Scientist: The target is a PilZ domain-containing protein from Chromatiales: MHKRAYDRFSPPSTMEVVDKLSGSTLGVLINISKAGFMMLSEGNCPEAGDIHQVQLIDPDSGEPDVSVGATCLWNDEANARHSYWSGFQIIDISPEDQAKLDNYLQLLERSPQGNL

The starting minibinder is: SERRERLLKLLEIAEKAKNPKEAMKAFMSMLREVGEEVGDLEEVIQDLFFAFLDEDVEEEIEEFAREFGLSDEIKELIRAAFRRALEVLRKNQ

A model of the two together, with the target as the first chain:
């Protein structure tokens, strides 16, 4: 058995990854840790190596609302045609957004389905 | 074998990579090559992606190799690509 430095979690409700520059939704969040996240997108996927300023947000409630700078490290086709998995490393986050992310991760940790 | 030859080519690509995109793509291609016949490769890829972000998950590679019955040779090819990807990532932070 091994130990990760950061636990990863699946959101209990739909979270979107929104490009802050364009305002367009890039995809839906699949899982997240303190170091990064994975996203599912349709039609297009981020190009690996690109840096994005993104907002991680629940579109129904508006919370949490976390802004991060992230770089796409990897993408690949998902199960459905024109669907893509993308993996991002968080490379920039303000202290305010770090606190929001930490609180969100703590809430996910309490859910039986949130810890993968 | 053809698998071994493809993995060696992918490792060469990873070792010559000059940016994270190239290194990560090669590493993930190696994982897909050895895990092609496994039912839930997506979950494995997710596990290894987050382990990669931790930069300290050599044990994850051991468990992967054990679960999929990889020979020591194949395991070490994957480990070499993983170490290269980490090295490139650190240089581009």

All structures and effects here are computed predictions, not measurements.

Does the binder swap F52A tend to improve or spoil binding?

Colleague: It is predicted to do neither. It removes an aromatic ring from helix 3, but neither version has a reliable placement on the target, so there are no contacts to compare. The starting design remains the parent sequence.

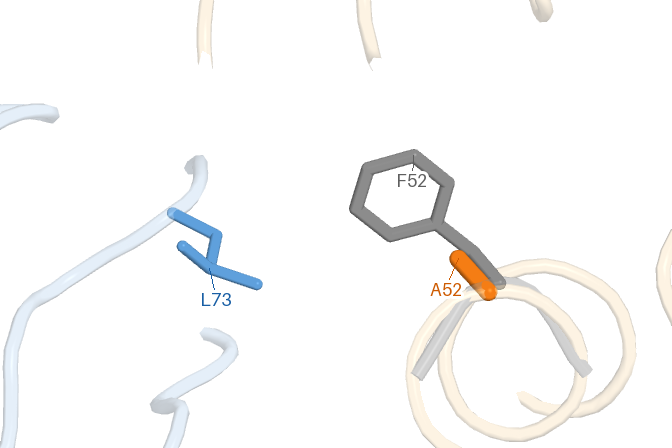
F52A near the target's L73, with the old side chain gray, the new one orange and the target's residues blue. Each close-up shows one of several predicted models, with close polar atoms joined by dashes; some don't hold up in repeat predictions, and the text doesn't count them.

Scientist: With E63A, does the binder become less sticky toward the target?

Colleague: No, equally sticky in the prediction. Helix 4 loses a negative charge, the binding arrangement stays uncertain, and the swap is dropped.

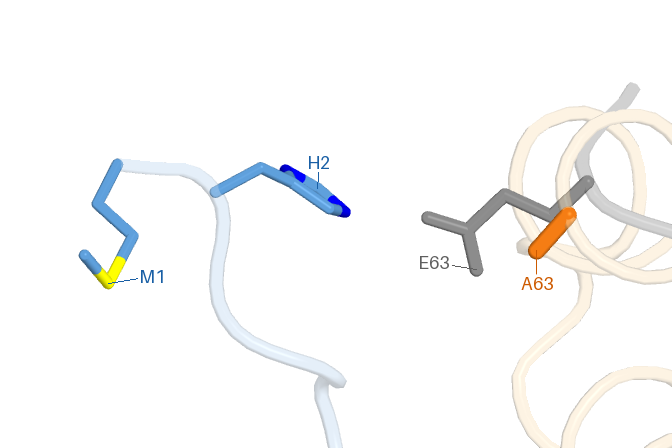
E63A with the target's M1 and H2.

Scientist: With K21W, is binding tightened or loosened?

Colleague: Loosened, as modelled. A bulky ring replaces a flexible, charged side chain on helix 2. Without a trustworthy pose I can't say why that hurts. The parent sequence stands.

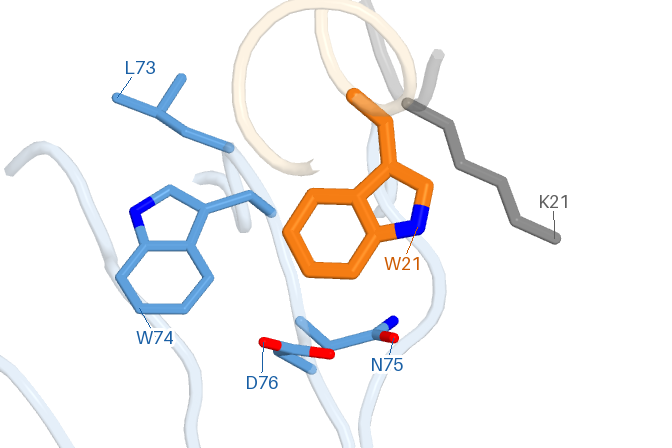
K21W with the target's L73, W74, N75 and D76, the old binder overlaid on the new pose.

Scientist: Do F49K and F50L together improve or spoil binding?

Colleague: They are expected to spoil it. Helix 3 gives up neighboring aromatic rings, which may remove useful nonpolar surface, though neither version docks clearly enough to tell. Both phenylalanines stay.

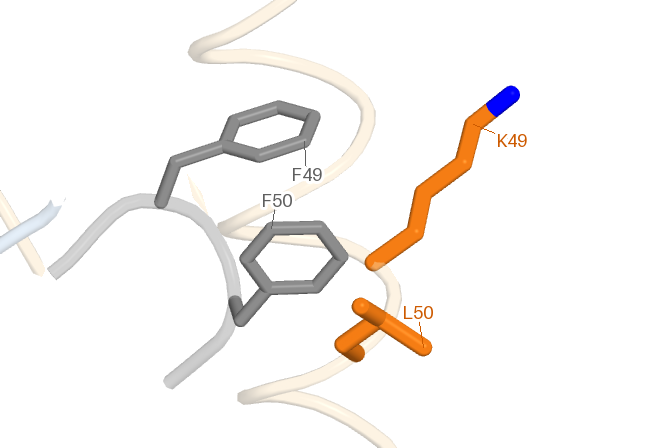
F49K and F50L, the old binder overlaid on the new pose, with no target residue near enough to draw.

Scientist: Is the E42D mutant less sticky?

Colleague: No, its predicted stickiness is about the same. This helix 3 side chain shortens but keeps its charge, and the binder still has no definite place on the target. The swap is left out.

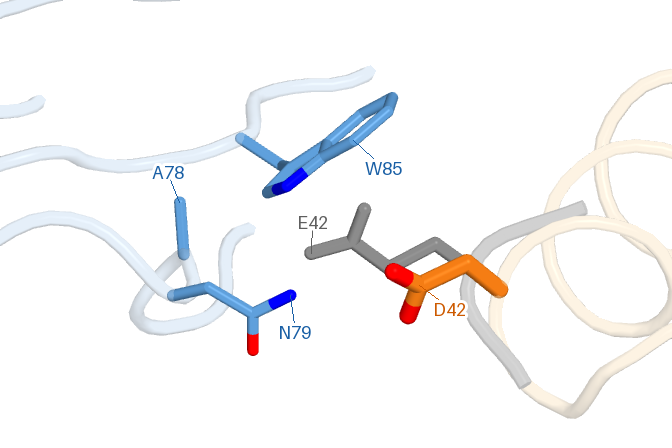
E42D with the target's A78, N79 and W85.

Scientist: Does D47W tighten or loosen binding?

Colleague: It tightens it, by the look of the prediction. The binder now has a credible pose, in which W47 on helix 3 just grazes the target's R4 and R8. Tryptophan can lie favorably against arginine, but such light contact hardly explains the gain, and removing the aspartate may matter too. This mutant becomes the parent sequence.

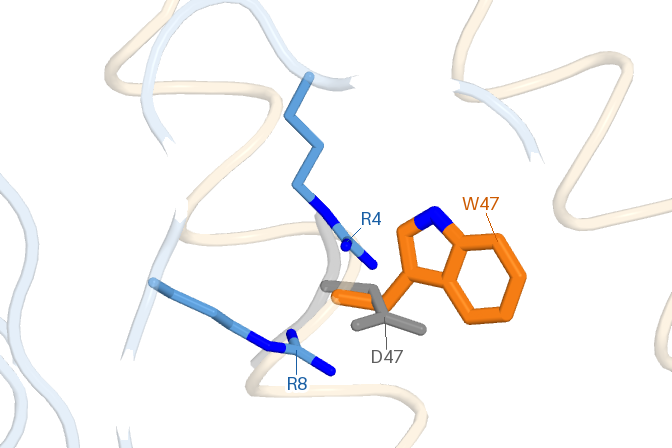
D47W with the target's R4 and R8.

Scientist: Does E43D with Q46F tend to improve or spoil binding?

Colleague: It tends to spoil predicted binding. On the binder's helix 3, E43 forms a salt bridge with the target's R8, while the shorter D43 holds no lasting contact. The binder's Q46 hydrogen-bonds to the target's N31 and rests against N31 and M38. Phenylalanine still touches both and reaches the target's I30, but cannot make that hydrogen bond. Either lost polar interaction could be responsible, and neither swap is kept.

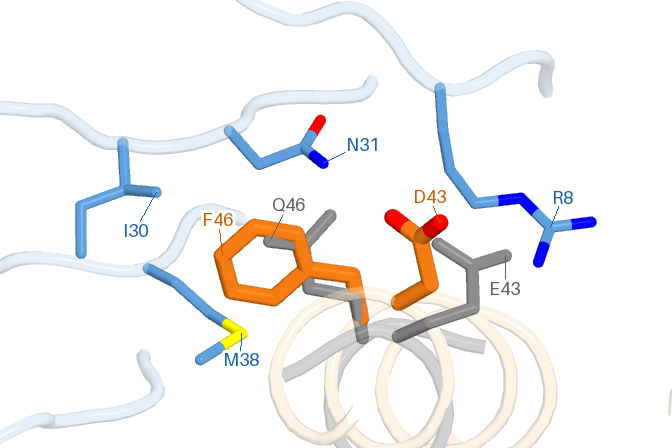
E43D and Q46F with the target's R8, I30, N31 and M38.

Scientist: With M24L, L41F and Q46F, does the binder become less sticky?

Colleague: Yes, far less sticky, as computed. In the parent sequence, M24 on helix 2 leans on the target's W74, L41 on helix 3 meets the target's W85, and Q46 bonds to the target's N31. The mutant no longer docks reliably. Q46F has now appeared in two losing mutants, which makes it a suspect, though neither isolates it. The parent sequence is unchanged.

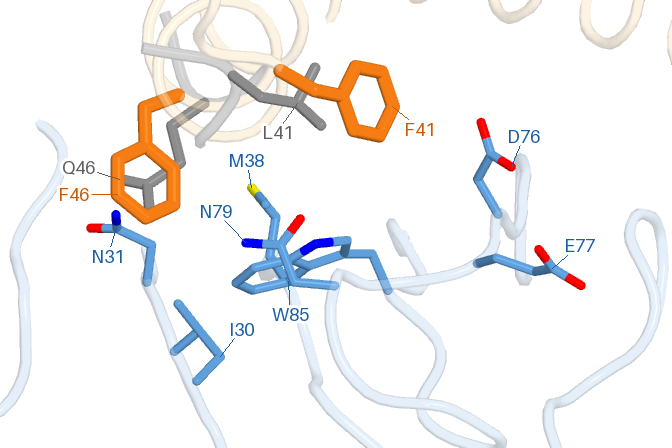
L41F and Q46F with target residues including I30, N31, M38 and W85.

Scientist: With L41V, E42V and E59R, is binding tightened or loosened?

Colleague: Tightened, according to the prediction. On helix 3, V41 loses the leucine's contact with the target's W85, while V42 lies against that ring as the glutamate does. In a binder loop, R59 gives up the contact and hydrogen bond that E59 makes with the target's H2. The binder's M24 also leaves the target's W74, and its I45 leaves the target's M38.

These losses don't explain a gain. Valine may suit the tryptophan better than glutamate does, or shedding negative charge may help, but no single swap can take the credit. All three enter the parent sequence.

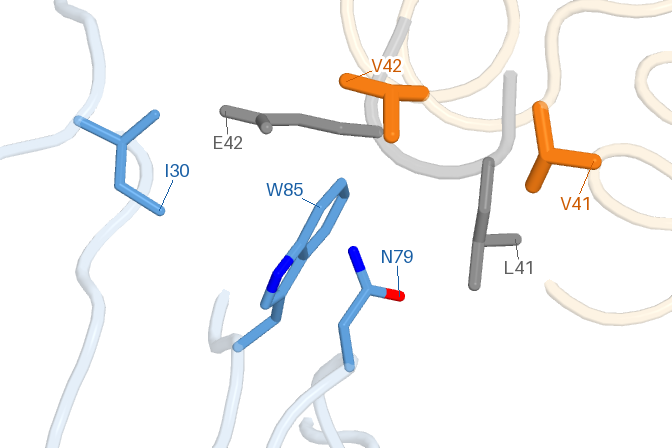
L41V and E42V with the target's I30, N79 and W85.

Scientist: Do I45Y and E63D improve or spoil binding?

Colleague: Seemingly neither, as modelled. The binder's I45, on helix 3, touches the target's W74. Tyrosine spreads across the target's M38, W74, D76 and W85 and hydrogen-bonds to D76. The binder's R32 also gains a hydrogen bond to the target's E77 backbone, and its V41 meets the target's W85. On helix 4, however, shortening E63 breaks a salt bridge to the target's R4. The gains and the loss may cancel, and neither swap carries forward.

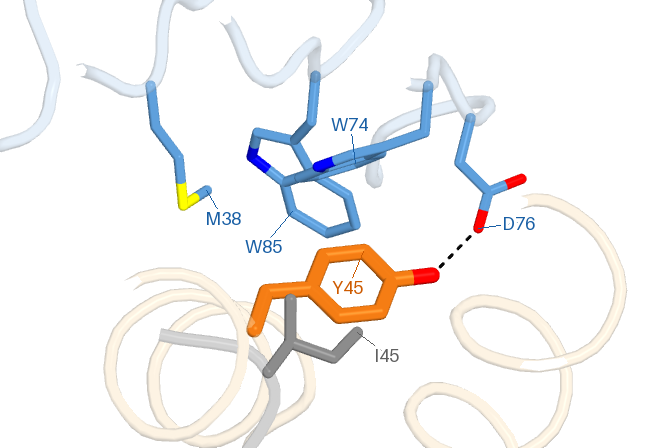
I45Y with the target's M38, W74, D76 and W85.

Scientist: Is a mutant with M28W, W47E and F50I less sticky?

Colleague: Yes, it is predicted to be much less sticky. In the parent sequence, M28 on helix 2 sits against the target's W74, and W47 against the target's R4. The binder's F50 nestles among the target's R8, N31, I32, S33, G36, F37 and M38. The mutant has no dependable pose. Isoleucine may fill that broad site poorly, tryptophan may crowd position 28, and W47E restores an acid where replacing one helps. These causes can't be separated, and all three swaps are dropped.

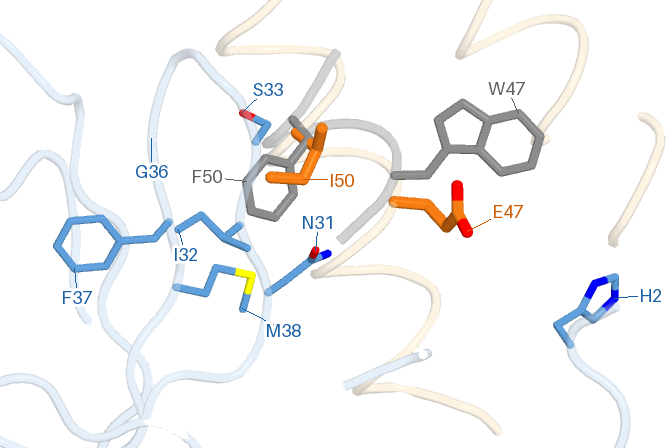
W47E and F50I with target residues including H2, N31, I32, S33, F37 and M38.

Scientist: With L53F, is binding tightened or loosened?

Colleague: Loosened, in the prediction. L53, on helix 3, fits against the target's A35, G36 and Q89. Phenylalanine keeps A35 and Q89 but loses G36, suggesting that the larger, rigid ring can't settle as close to the target's backbone. Leucine stays.

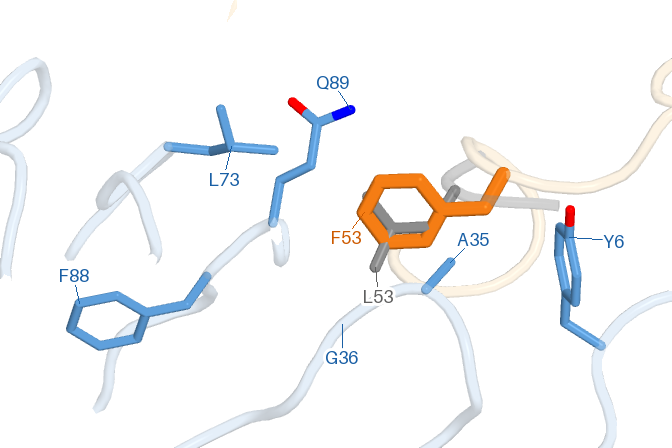
L53F with target residues including A35, G36 and Q89.

Scientist: Does R59G tend to improve or spoil binding?

Colleague: It tends to improve computed binding. Neither residue at this loop position has a persistent contact with the target, so contacts don't account for it. Glycine may let the loop bend more comfortably, or removing a positive charge may ease repulsion from the target's nearby R4. G59 joins the parent sequence.

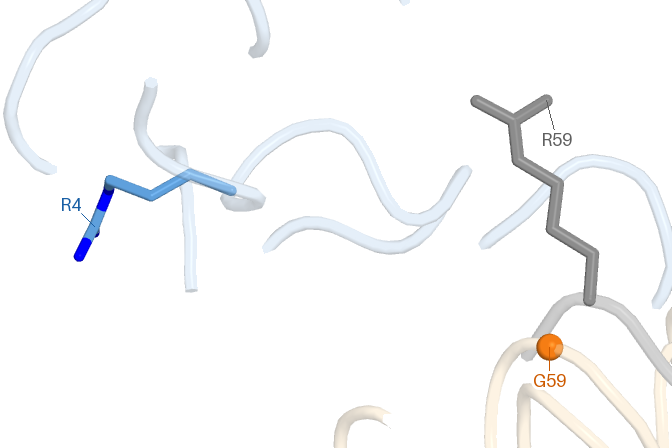
R59G with the target's R4.

Scientist: With I45K and F49H, does the binder become less sticky?

Colleague: Yes, far less sticky, as modelled. On helix 3, I45 lies against the target's W74 and W85, and lysine trades that for a salt bridge with the target's D76. The binder's F49 contacts the target's M38, L73, W74, G87 and F88. Histidine keeps all but L73 and adds hydrogen bonds to the target's W74 and F37 backbone.

Elsewhere, the binder's K21, M24 and D54 gain contacts with the target's E47, W74 and A5 respectively, while its Q46 loses the bond to the target's N31 and its F50 leaves the target's M38. The new polar interactions apparently don't repay what is lost, and the parent sequence stands.

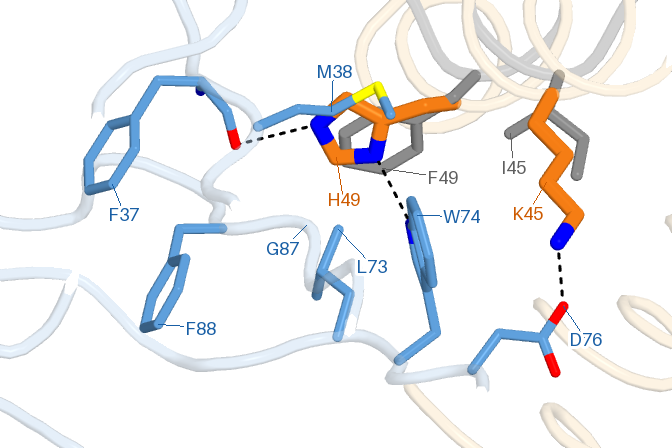
I45K and F49H with target residues including F37, M38, W74 and D76.

Scientist: With V42K, F49H and L89H, is binding tightened or loosened?

Colleague: Greatly tightened, the prediction says. The binder's K42 keeps the valine's contact with the target's W85, and lysine's long chain and positive charge can both suit an aromatic ring. H49 again hydrogen-bonds to the target's W74 and F37 backbone while retaining most of the phenylalanine's packing. On helix 5, L89 only brushes the target's L73 and Q89, whereas H89 hydrogen-bonds to Q89, a bond the binder's Q93 gives up. The binder's M24 and V41 regain the target's W74 and W85 respectively, and its F50 leaves the target's M38.

Since this mutant shares F49H with the previous one, I45K is the likelier cause of that loss, perhaps because it gives up the packing against the tryptophans. The gain here belongs to all three swaps together, and they enter the parent sequence.

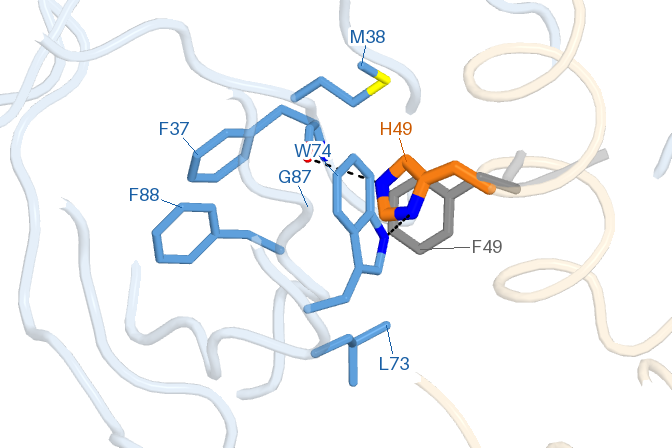
F49H with the target's F37, M38, L73, W74, G87 and F88.

Scientist: Do S29K and D72P improve or spoil binding?

Colleague: They are predicted to improve it. Neither position 29 on helix 2 nor position 72 on helix 5 touches the target consistently, before or after, so the contacts offer no explanation. An indirect effect on the binder's rigidity or charge is possible. Both swaps are kept.

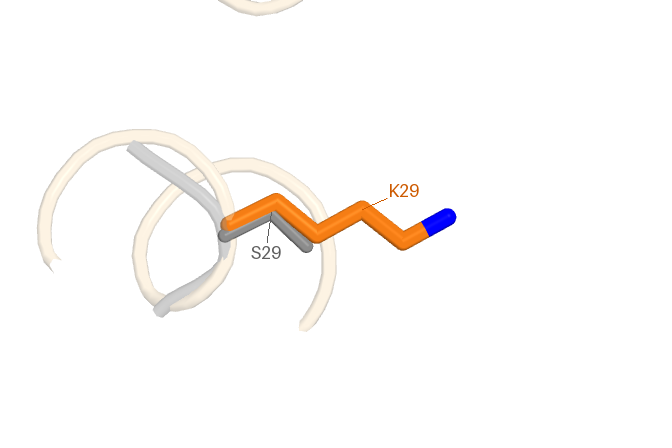
S29K and D72P are this mutant's swaps, with S29K shown and no target residue near enough to draw.

Scientist: Which design comes out best overall?

Colleague: That last mutant, which is predicted to bind far better than the start and has a confidently modelled interface. Relative to the start, it carries S29K, L41V, E42K, D47W, F49H, E59G, D72P and L89H.

Its sequence is: SERRERLLKLLEIAEKAKNPKEAMKAFMKMLREVGEEVGDVKEVIQWLHFAFLDEDVEGEIEEFAREFGLSPEIKELIRAAFRRALEVHRKNQ

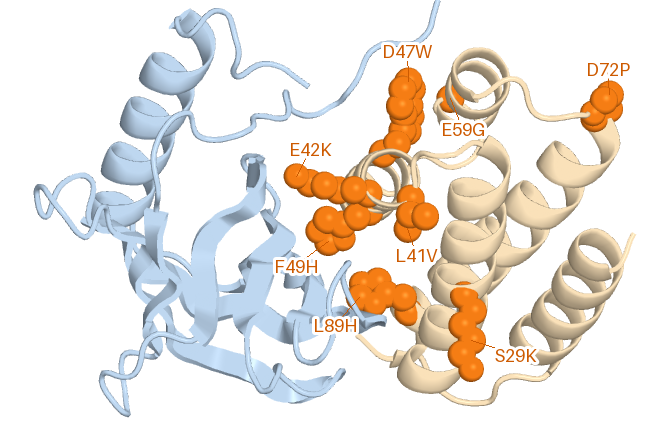
The final complex, with the target pale blue, the binder pale orange and side chains that differ from the start as orange spheres.

Scientist: What does this target want from a binder?

Colleague: The predictions favor a helix, here helix 3, laid across the target's strands. The target's W74 and W85 call for nonpolar contact, supplied by the binder's M24, M28, V41 and I45 and the long side chain of K42. The favored binder has an aromatic F50 against the target's N31 to S33 and F37, and a leucine at 53 beside the target's A35 and G36.

Within that packing, the predictions favor hydrogen-bonding side chains: the binder's Q46 for the target's N31, its H49 for the target's W74 and F37 backbone, and its H89 for the target's Q89. At the edges, the binder's acidic D54 pairs with the target's R8, its E60 with the target's R4 and R8, and its R32 with the target's D76. Tryptophan at binder position 47 and glycine at 59 are the only gains shown by single swaps, and contacts explain neither well.

The predictions argue against phenylalanine at binder position 53. Less certainly, since these swaps come in combinations, they also disfavor lysine at 45, phenylalanine at 46, glutamate at 47 and removing the ring at 50. Above all, they favor polar bonds that preserve the packing around the target's tryptophans, since extra contacts alone don't ensure a better design.